Engineer: A tyrosine sits amid the helical binding site on our target, a SnoaL-like domain-containing protein from Ktedonobacterales. The design facing it is an 89-residue minibinder.

Target: MPYACNLLYWEQRGGSTLNINLIERLRRAYEAFSRGDIQYAVNLIDLDPDVIWSEPESFYAGGTYRGPQGVARYLTLSYESSAKVQSLPEEILEVGDKIVVFVHFQAWPKGGGPMKEGHIADVYTVRDSKVVQMQAYNDPEEARQAVGLSSHC

Starting binder: MGGLSREEALRELLRKLERMPGISPEDAEFVRSFAEANPDLVASYLEFFRSYERGAKDDPEAAADALRNFLRNVRALDRERRRRRRRRQ

Computed backbone of the complex, before any changes:
Amino acid sequence: MPYACNLLYWEQRGGSTLNINLIERLRRAYEAFSRGDIQYAVNLIDLDPDVIWSEPESFYAGGTYRGPQGVARYLTLSYESSAKVQSLPEEILEVGDKIVVFVHFQAWPKGGGPMKEGHIADVYTVRDSKVVQMQAYNDPEEARQAVGLSSHC
Amino acid sequence: MGGLSREEALRELLRKLERMPGISPEDAEFVRSFAEANPDLVASYLEFFRSYERGAKDDPEAAADALRNFLRNVRALDRERRRRRRRRQ
């Protein structure tokens, strides 16, 4: 097997090569969110006007948000829920029409107490180079299953 | 970040729009007019333009895309608010 499956190969036509810039924009959006630049984070990503953005009910302000304004509303609530929040992507995978971001999340509570952290995953569905859906998962294994990744392969 | 009153934030936003590279005069005027009519959004829009200025230096292509998306989204919100006013009649 040739190991020439590098940046050039997946930058070619083949379904997912159009998403290379989106992956770079996602990294920057997570950085912007961690600084509290919510509007910039939202607008670094080309969100479909009818995007469906879903957060687990167990998350603060969890639920479903619609459109770019809904996304900005959720991200504002999420950021303001703590004295400080960090959302740190550790790995980004492209699987078909999905982009999976594995995230180390850190939050410092406003009333004091220990920093809380976890590992979650955000699954973005892409159509025509736009994000049409995002589903966050409390458990990264659920995200892997949702995109058809097998832990046994 | 924030200690600014809404009036102070609006003045700063308007000052930035007057000097903002990369925005057309038409779009700048639209944002100015919309922000004056929607004071609840001024703080968030000021934050956007602060980040945009930083981004335009560090990554001008990403910043340009963010500005385009921002303007599209503000215009969509403007249309939605106009629709709501018509329904209240």
């Amino acid at each position: 097997m040739p190991y020439a499956c590098n940046l050039l190969y997946w930058e070619q036509r083949g379904g997912s090569t159009l998403n290379i810039n989106l992956i770079e924009r996602l990294r920057r959006a997570y950085e912007a969110f961690s600084r509290g630049d919510i509007q910039y984070a939202v607008n670094l990503i080309d969100l479909d006007p009818d995007v469906i953005w879903s957060e687990p009910e167990s998350f603060y302000a969890g639920g479903t948000y619609r459109g770019p304004q809904g996304v900005a509303r959720y991200l504002t609530l999420s950021y303001e829920s703590s004295a400080k929040v960090q959302s740190l992507p550790e790995e980004i995978l492209e699987v078909g029409d999905k982009i999976v971001v594995f995230v180390h999340f850190q939050a410092w509570p406003k009333g004091g107490g220990p920093m809380k952290e976890g590992h979650i995953a955000d699954v973005y569905t892409v159509r025509d180079s736009k994000v049409v859906q995002m589903q966050a998962y409390n458990d990264p294994e659920e995200a892997r299953q949702a995109v058809g990744l097998s832990s046994h392969c | 970040m924030g200690g600014l009153s809404r009036e102070e934030a609006l003045r700063e936003l308007l000052r930035k729009l007057e000097r903002m590279p990369g925005i057309s005069p038409e779009d700048a005027e639209f944002v100015r007019s919309f922000a004056e009519a929607n004071p609840d959004l001024v703080a968030s829009y000021l934050e956007f333009f602060r980040s945009y200025e930083r981004g335009a230096k560090d990554d001008p292509e990403a910043a340009a895309d963010a500005l385009r998306n921002f303007l599209r989204n503000v215009r969509a919100l403007d249309r939605e608010r106009r629709r709501r006013r018509r329904r209240r009649q």

Analyst: That tyrosine is the target's Y40, and binder helices 3 and 4 both rest against it. Every structure and change in binding described here is computed, with nothing measured. The starting design is our first lead.

Engineer: Is the binder's A66S variant predicted to bind more tightly or more loosely than the start?

Analyst: Far more loosely. A66, on helix 4, nestles against the target's Y40, N43 and L44, and with serine no reliable bound arrangement emerges. A hydroxyl is probably costly to bury in this partly nonpolar spot.

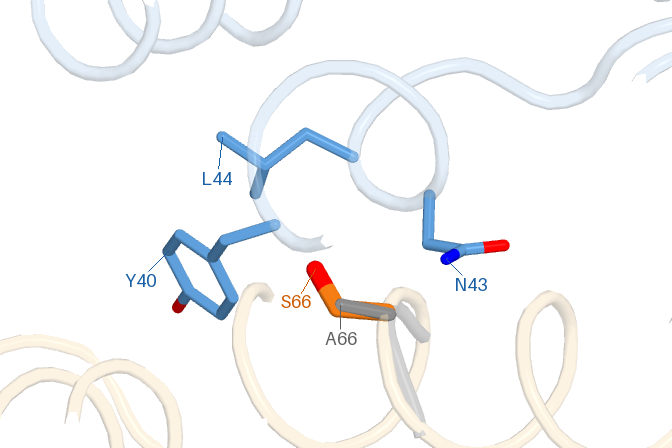
A66S is overlaid on the earlier pose, with the old side chain gray, the new one orange and target residues Y40, N43 and L44 blue. Each close-up shows one of several predicted models, with close polar atoms joined by dashes; some don't hold up in repeat predictions, and the text doesn't count them.

Engineer: Does F48Y show enhanced affinity in the predictions?

Analyst: No, greatly diminished. Either ring at this helix 3 position lies against the target's Q39 and Y40, while binder N69 loses its hydrogen bond to the backbone of target I45. The added hydroxyl may be poorly accommodated, but the contacts don't clearly explain so large a drop.

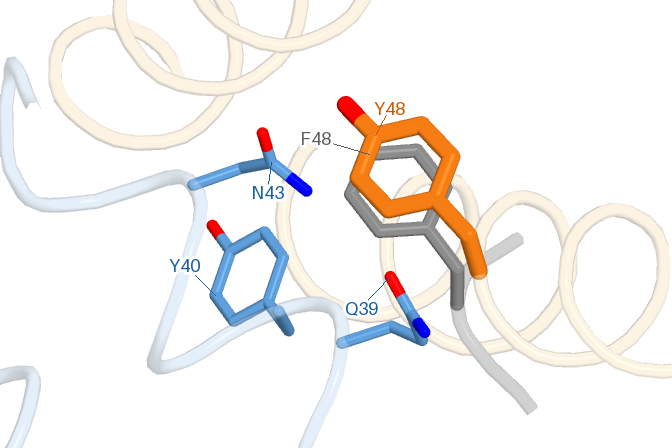
F48Y is shown with target residues Q39, Y40 and N43.

Engineer: Does E36A weaken or strengthen the modelled association?

Analyst: Neither. This helix 2 position makes no lasting target contact as glutamate or alanine. The bond from binder N69 to target I45 disappears here too, so that loss alone is unlikely to explain F48Y. The starting design remains the current lead.

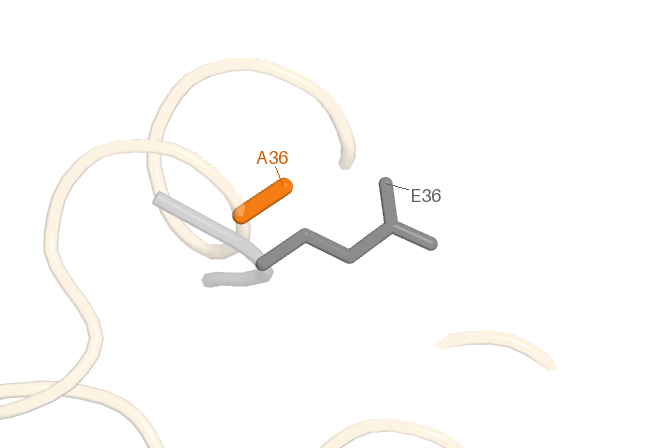
E36A is shown with no target residue near enough to draw.

Engineer: Is A76L expected to give a tighter or looser hold?

Analyst: Tighter, and it becomes the current lead. A76, on helix 4, has no consistent contact with the target, whereas leucine reaches P49 in a target loop. Covering that nonpolar proline ring plausibly extends the hydrophobic interface.

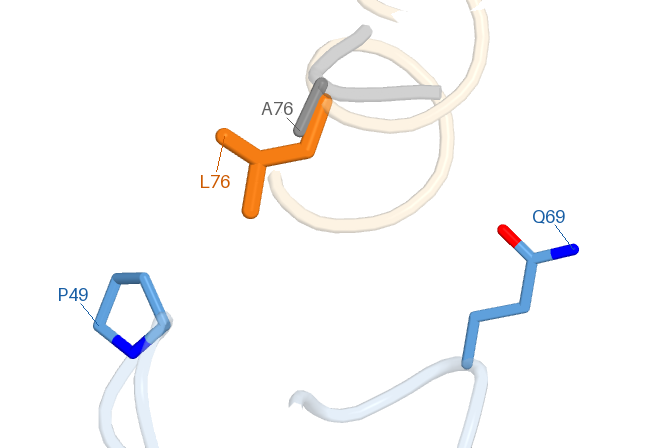
A76L appears beside target residues P49 and Q69.

Engineer: With L76 in place, does F48L improve the computed affinity?

Analyst: No, it falls sharply. Phenylalanine lies against the target's Q39 and Y40, but the leucine variant cannot be placed with confidence. Hydrophobicity alone seems insufficient, and the flat ring's shape may matter.

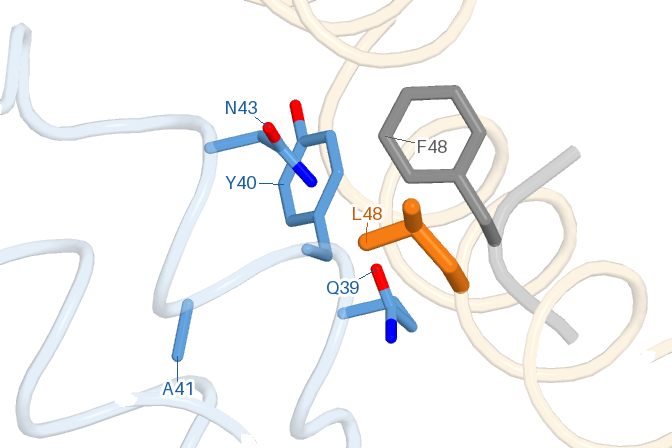
F48L is overlaid on the earlier pose beside target residues Q39, Y40, A41 and N43.

Engineer: Is S51Q predicted to weaken or strengthen the association?

Analyst: Neither, so serine stays. At this helix 3 position, glutamine keeps serine's hydrogen bond to target D37 and its packing against D37 and Y40. Binder R54 loses its salt bridge to D37, with no evident net cost.

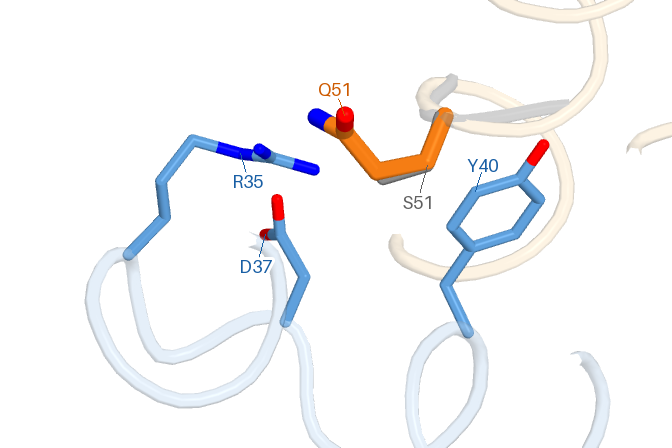
S51Q is shown with target residues R35, D37 and Y40.

Engineer: Does F48V bind more tightly or more loosely than the current lead?

Analyst: Much more loosely, by prediction. Where the ring meets the target's Q39 and Y40, valine yields no dependable complex. Its short, branched side chain probably cannot cover the same surface, and it is less suited to a helix.

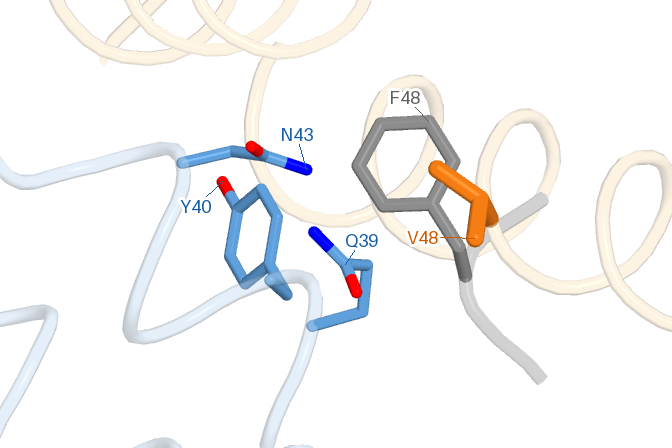
F48V appears with target residues Q39, Y40 and N43.

Engineer: Does G55L enhance the expected affinity?

Analyst: No, it greatly reduces it. G55, on helix 3, only grazes target Y40, and with leucine the binder has no well-defined placement. A branched, purely nonpolar side chain may fit badly beside that tyrosine and the charged residues nearby.

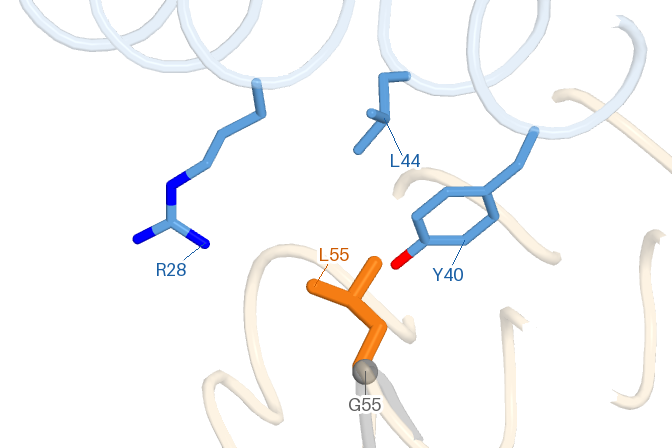
G55L is superimposed on the earlier pose with target residues R28, Y40 and L44.

Engineer: Is the modelled association weaker or stronger with S51T?

Analyst: About the same, and the current lead stands. Threonine retains a hydroxyl, the hydrogen bond to target D37 and the contacts with D37 and Y40. Its extra methyl brings no apparent benefit.

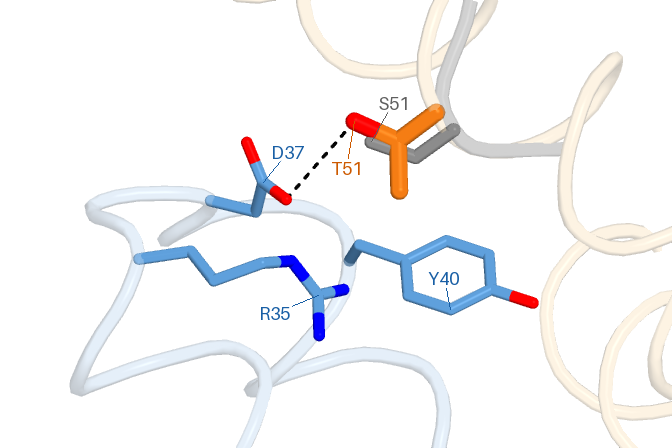
S51T is shown beside target residues R35, D37 and Y40.

Engineer: Does S51K tighten or loosen the predicted binding?

Analyst: It loosens it greatly. Serine fits against the target's D37 and Y40, while lysine leaves the binding arrangement uncertain. A positive charge might seem suited to D37, but this long side chain may be unable to place its charge without crowding or partly burying it.

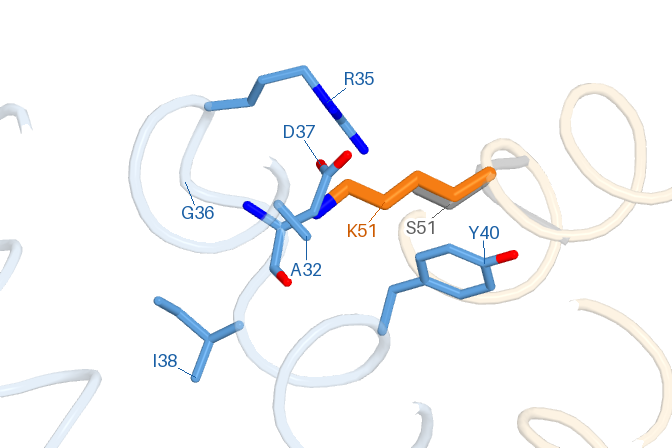
S51K is overlaid on the earlier pose among target residues including R35, D37 and Y40.

Engineer: Does F70G show higher computed affinity than the current lead?

Analyst: No, far lower. F70, on helix 4, packs against target N43 and hydrogen-bonds to it through its own backbone; glycine hardly reaches it. Packing against target R25 also shifts from binder A62 to D65. Removing the ring probably leaves a gap, and glycine may destabilize the helix.

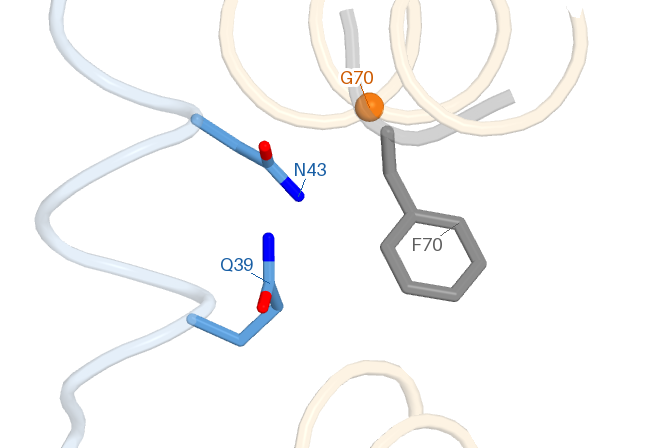
F70G appears with target residues Q39 and N43.

Engineer: Does G55W weaken or strengthen the association?

Analyst: It is predicted to weaken it severely. Glycine just brushes target Y40, and the tryptophan variant finds no convincing position on the target. The large double ring is probably more than this spot accommodates.

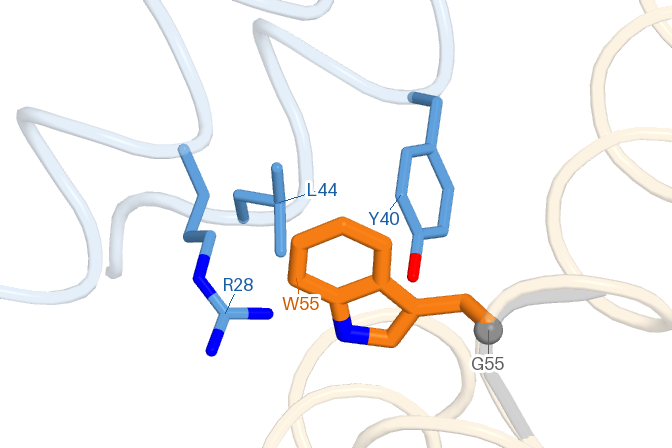
G55W is superimposed on the earlier pose with target residues R28, Y40 and L44.

Engineer: Is S51A expected to bind more tightly or more loosely?

Analyst: More tightly, so the current lead now carries S51A and A76L. Alanine gives up the hydrogen bond to target D37 but still packs against D37 and Y40. That bond may hardly repay the cost of stripping water from serine, and alanine also favors a helix.

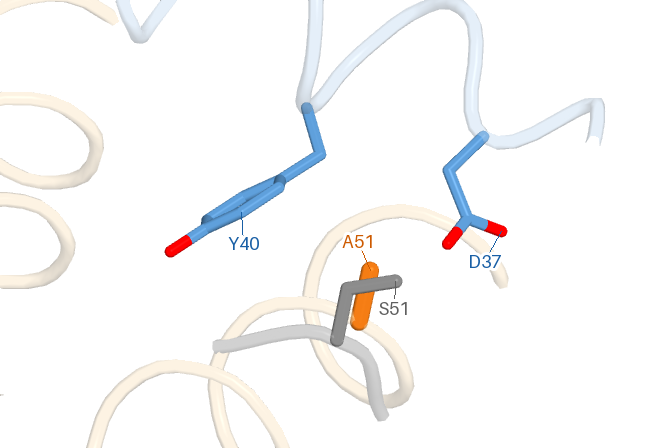
S51A is shown against target residues D37 and Y40.

Engineer: Does A63P raise the modelled affinity over that lead?

Analyst: No, it drops steeply. Both residues only skim target Y40 from helix 4, but binder A62 loses its contact with target R25, and binder E47 its hydrogen bond to the backbone of target Q39. Proline's constrained backbone may distort how the helix sits.

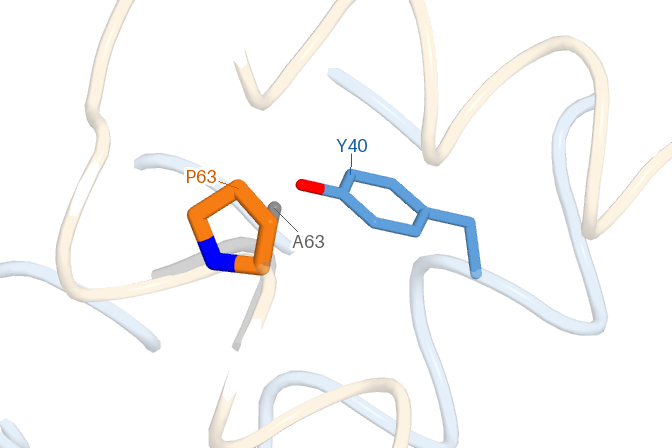
A63P appears beside target residue Y40.

Engineer: Does N69Y weaken or strengthen the computed association?

Analyst: It weakens it greatly. N69, on helix 4, rests on target N43 and hydrogen-bonds to the backbone of N43 and I45. With tyrosine, no trustworthy complex emerges. The bulky ring presumably cannot reproduce the compact amide's fit against that backbone.

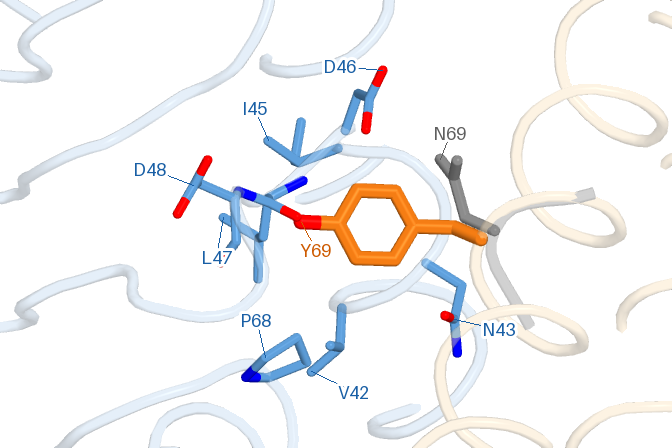
N69Y is overlaid on the earlier pose among target residues including N43, I45 and D46.

Engineer: Is predicted binding tighter or looser with G55H?

Analyst: Neither, so glycine is kept. Histidine turns a glancing contact with target Y40 into packing and hydrogen-bonds to target D37. Binder E47 shifts its packing from target D37 to Q39, binder F48 gains contact with target N43, and binder N69 loses its bond to target I45. A polar ring with a bonding partner may explain why histidine is tolerated, although leucine and tryptophan are judged with serine at binder position 51, so the comparison is imperfect.

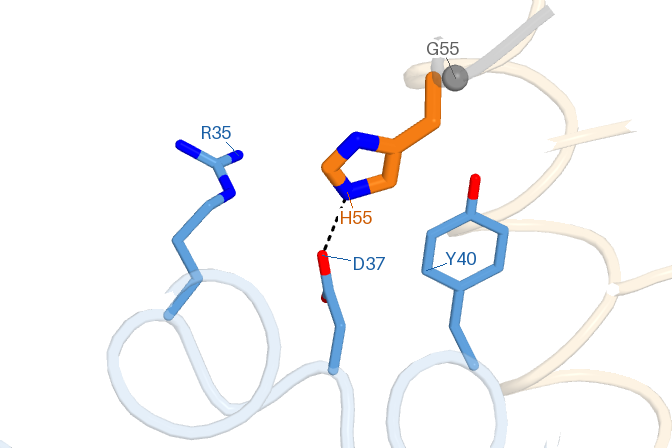
G55H is shown with target residues R35, D37 and Y40.

Engineer: Does R72N enhance the expected affinity?

Analyst: No, it is comparable, and arginine stays. This helix 4 change removes a salt bridge to target D46, but also a like charge near target K130. Binder N69 gains a hydrogen bond to D46, and binder F48 a contact with target N43. The gains and losses may cancel.

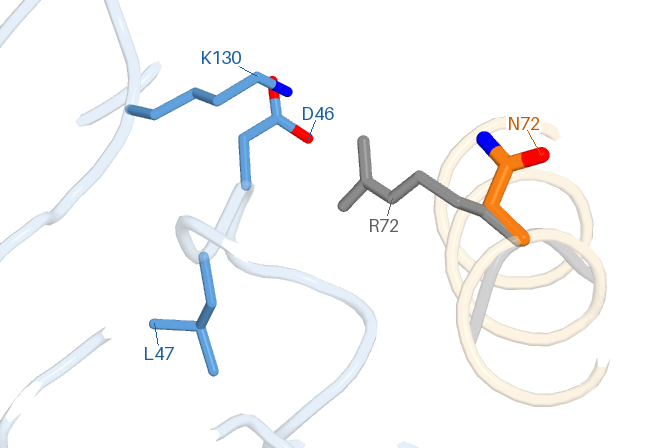
R72N appears with target residues D46, L47 and K130.

Engineer: Does A62V weaken or strengthen the predicted association?

Analyst: Neither, and the change is not kept. Both side chains lean on target R25 from helix 4, while binder N69 again loses its bond to target I45. There seems to be room for valine, but no reward for it.

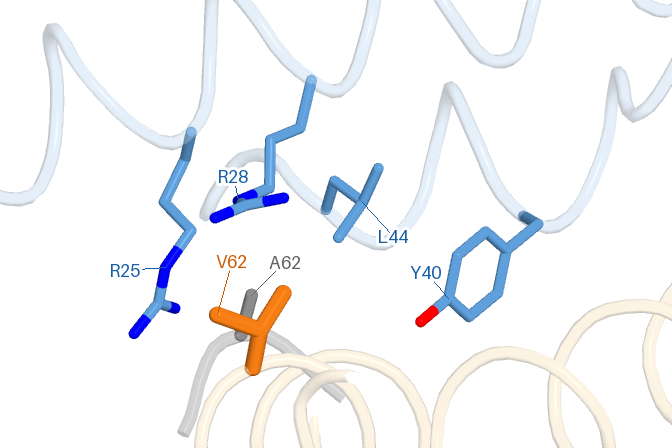
A62V is shown with target residues R25, R28, Y40 and L44.

Engineer: Which design comes out best overall?

Analyst: The one carrying S51A and A76L, which is predicted to bind more tightly than the start and has a confidently modelled interface.

Final binder: MGGLSREEALRELLRKLERMPGISPEDAEFVRSFAEANPDLVASYLEFFRAYERGAKDDPEAAADALRNFLRNVRLLDRERRRRRRRRQ

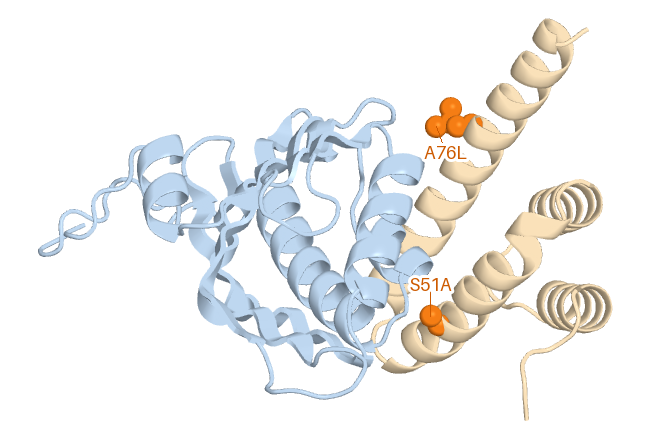
The final complex shows the target in pale blue and the binder in pale orange, with side chains that differ from the start as orange spheres.

Engineer: What does this target want from a binder?

Analyst: The predictions favor a close, mostly nonpolar fit around the target's Y40 and N43. On the binder, that means phenylalanine at 48 and 70, alanine at 51 and 66, and asparagine at 69 to bond with the target's backbone. Leucine at 76 extends the packing to target P49. Around this core, binder D58 and D59 pair with target R28, and binder D65 with target R25, though no variant tests those residues. The salt bridges from binder R54 and R72 each appear dispensable.

The predictions disfavor tyrosine, leucine or valine at binder position 48, lysine at 51, leucine or tryptophan at 55, proline at 63, serine at 66, tyrosine at 69 and glycine at 70. In the core they favor matching shape, and an extra polar group or more bulk is no guarantee of improvement.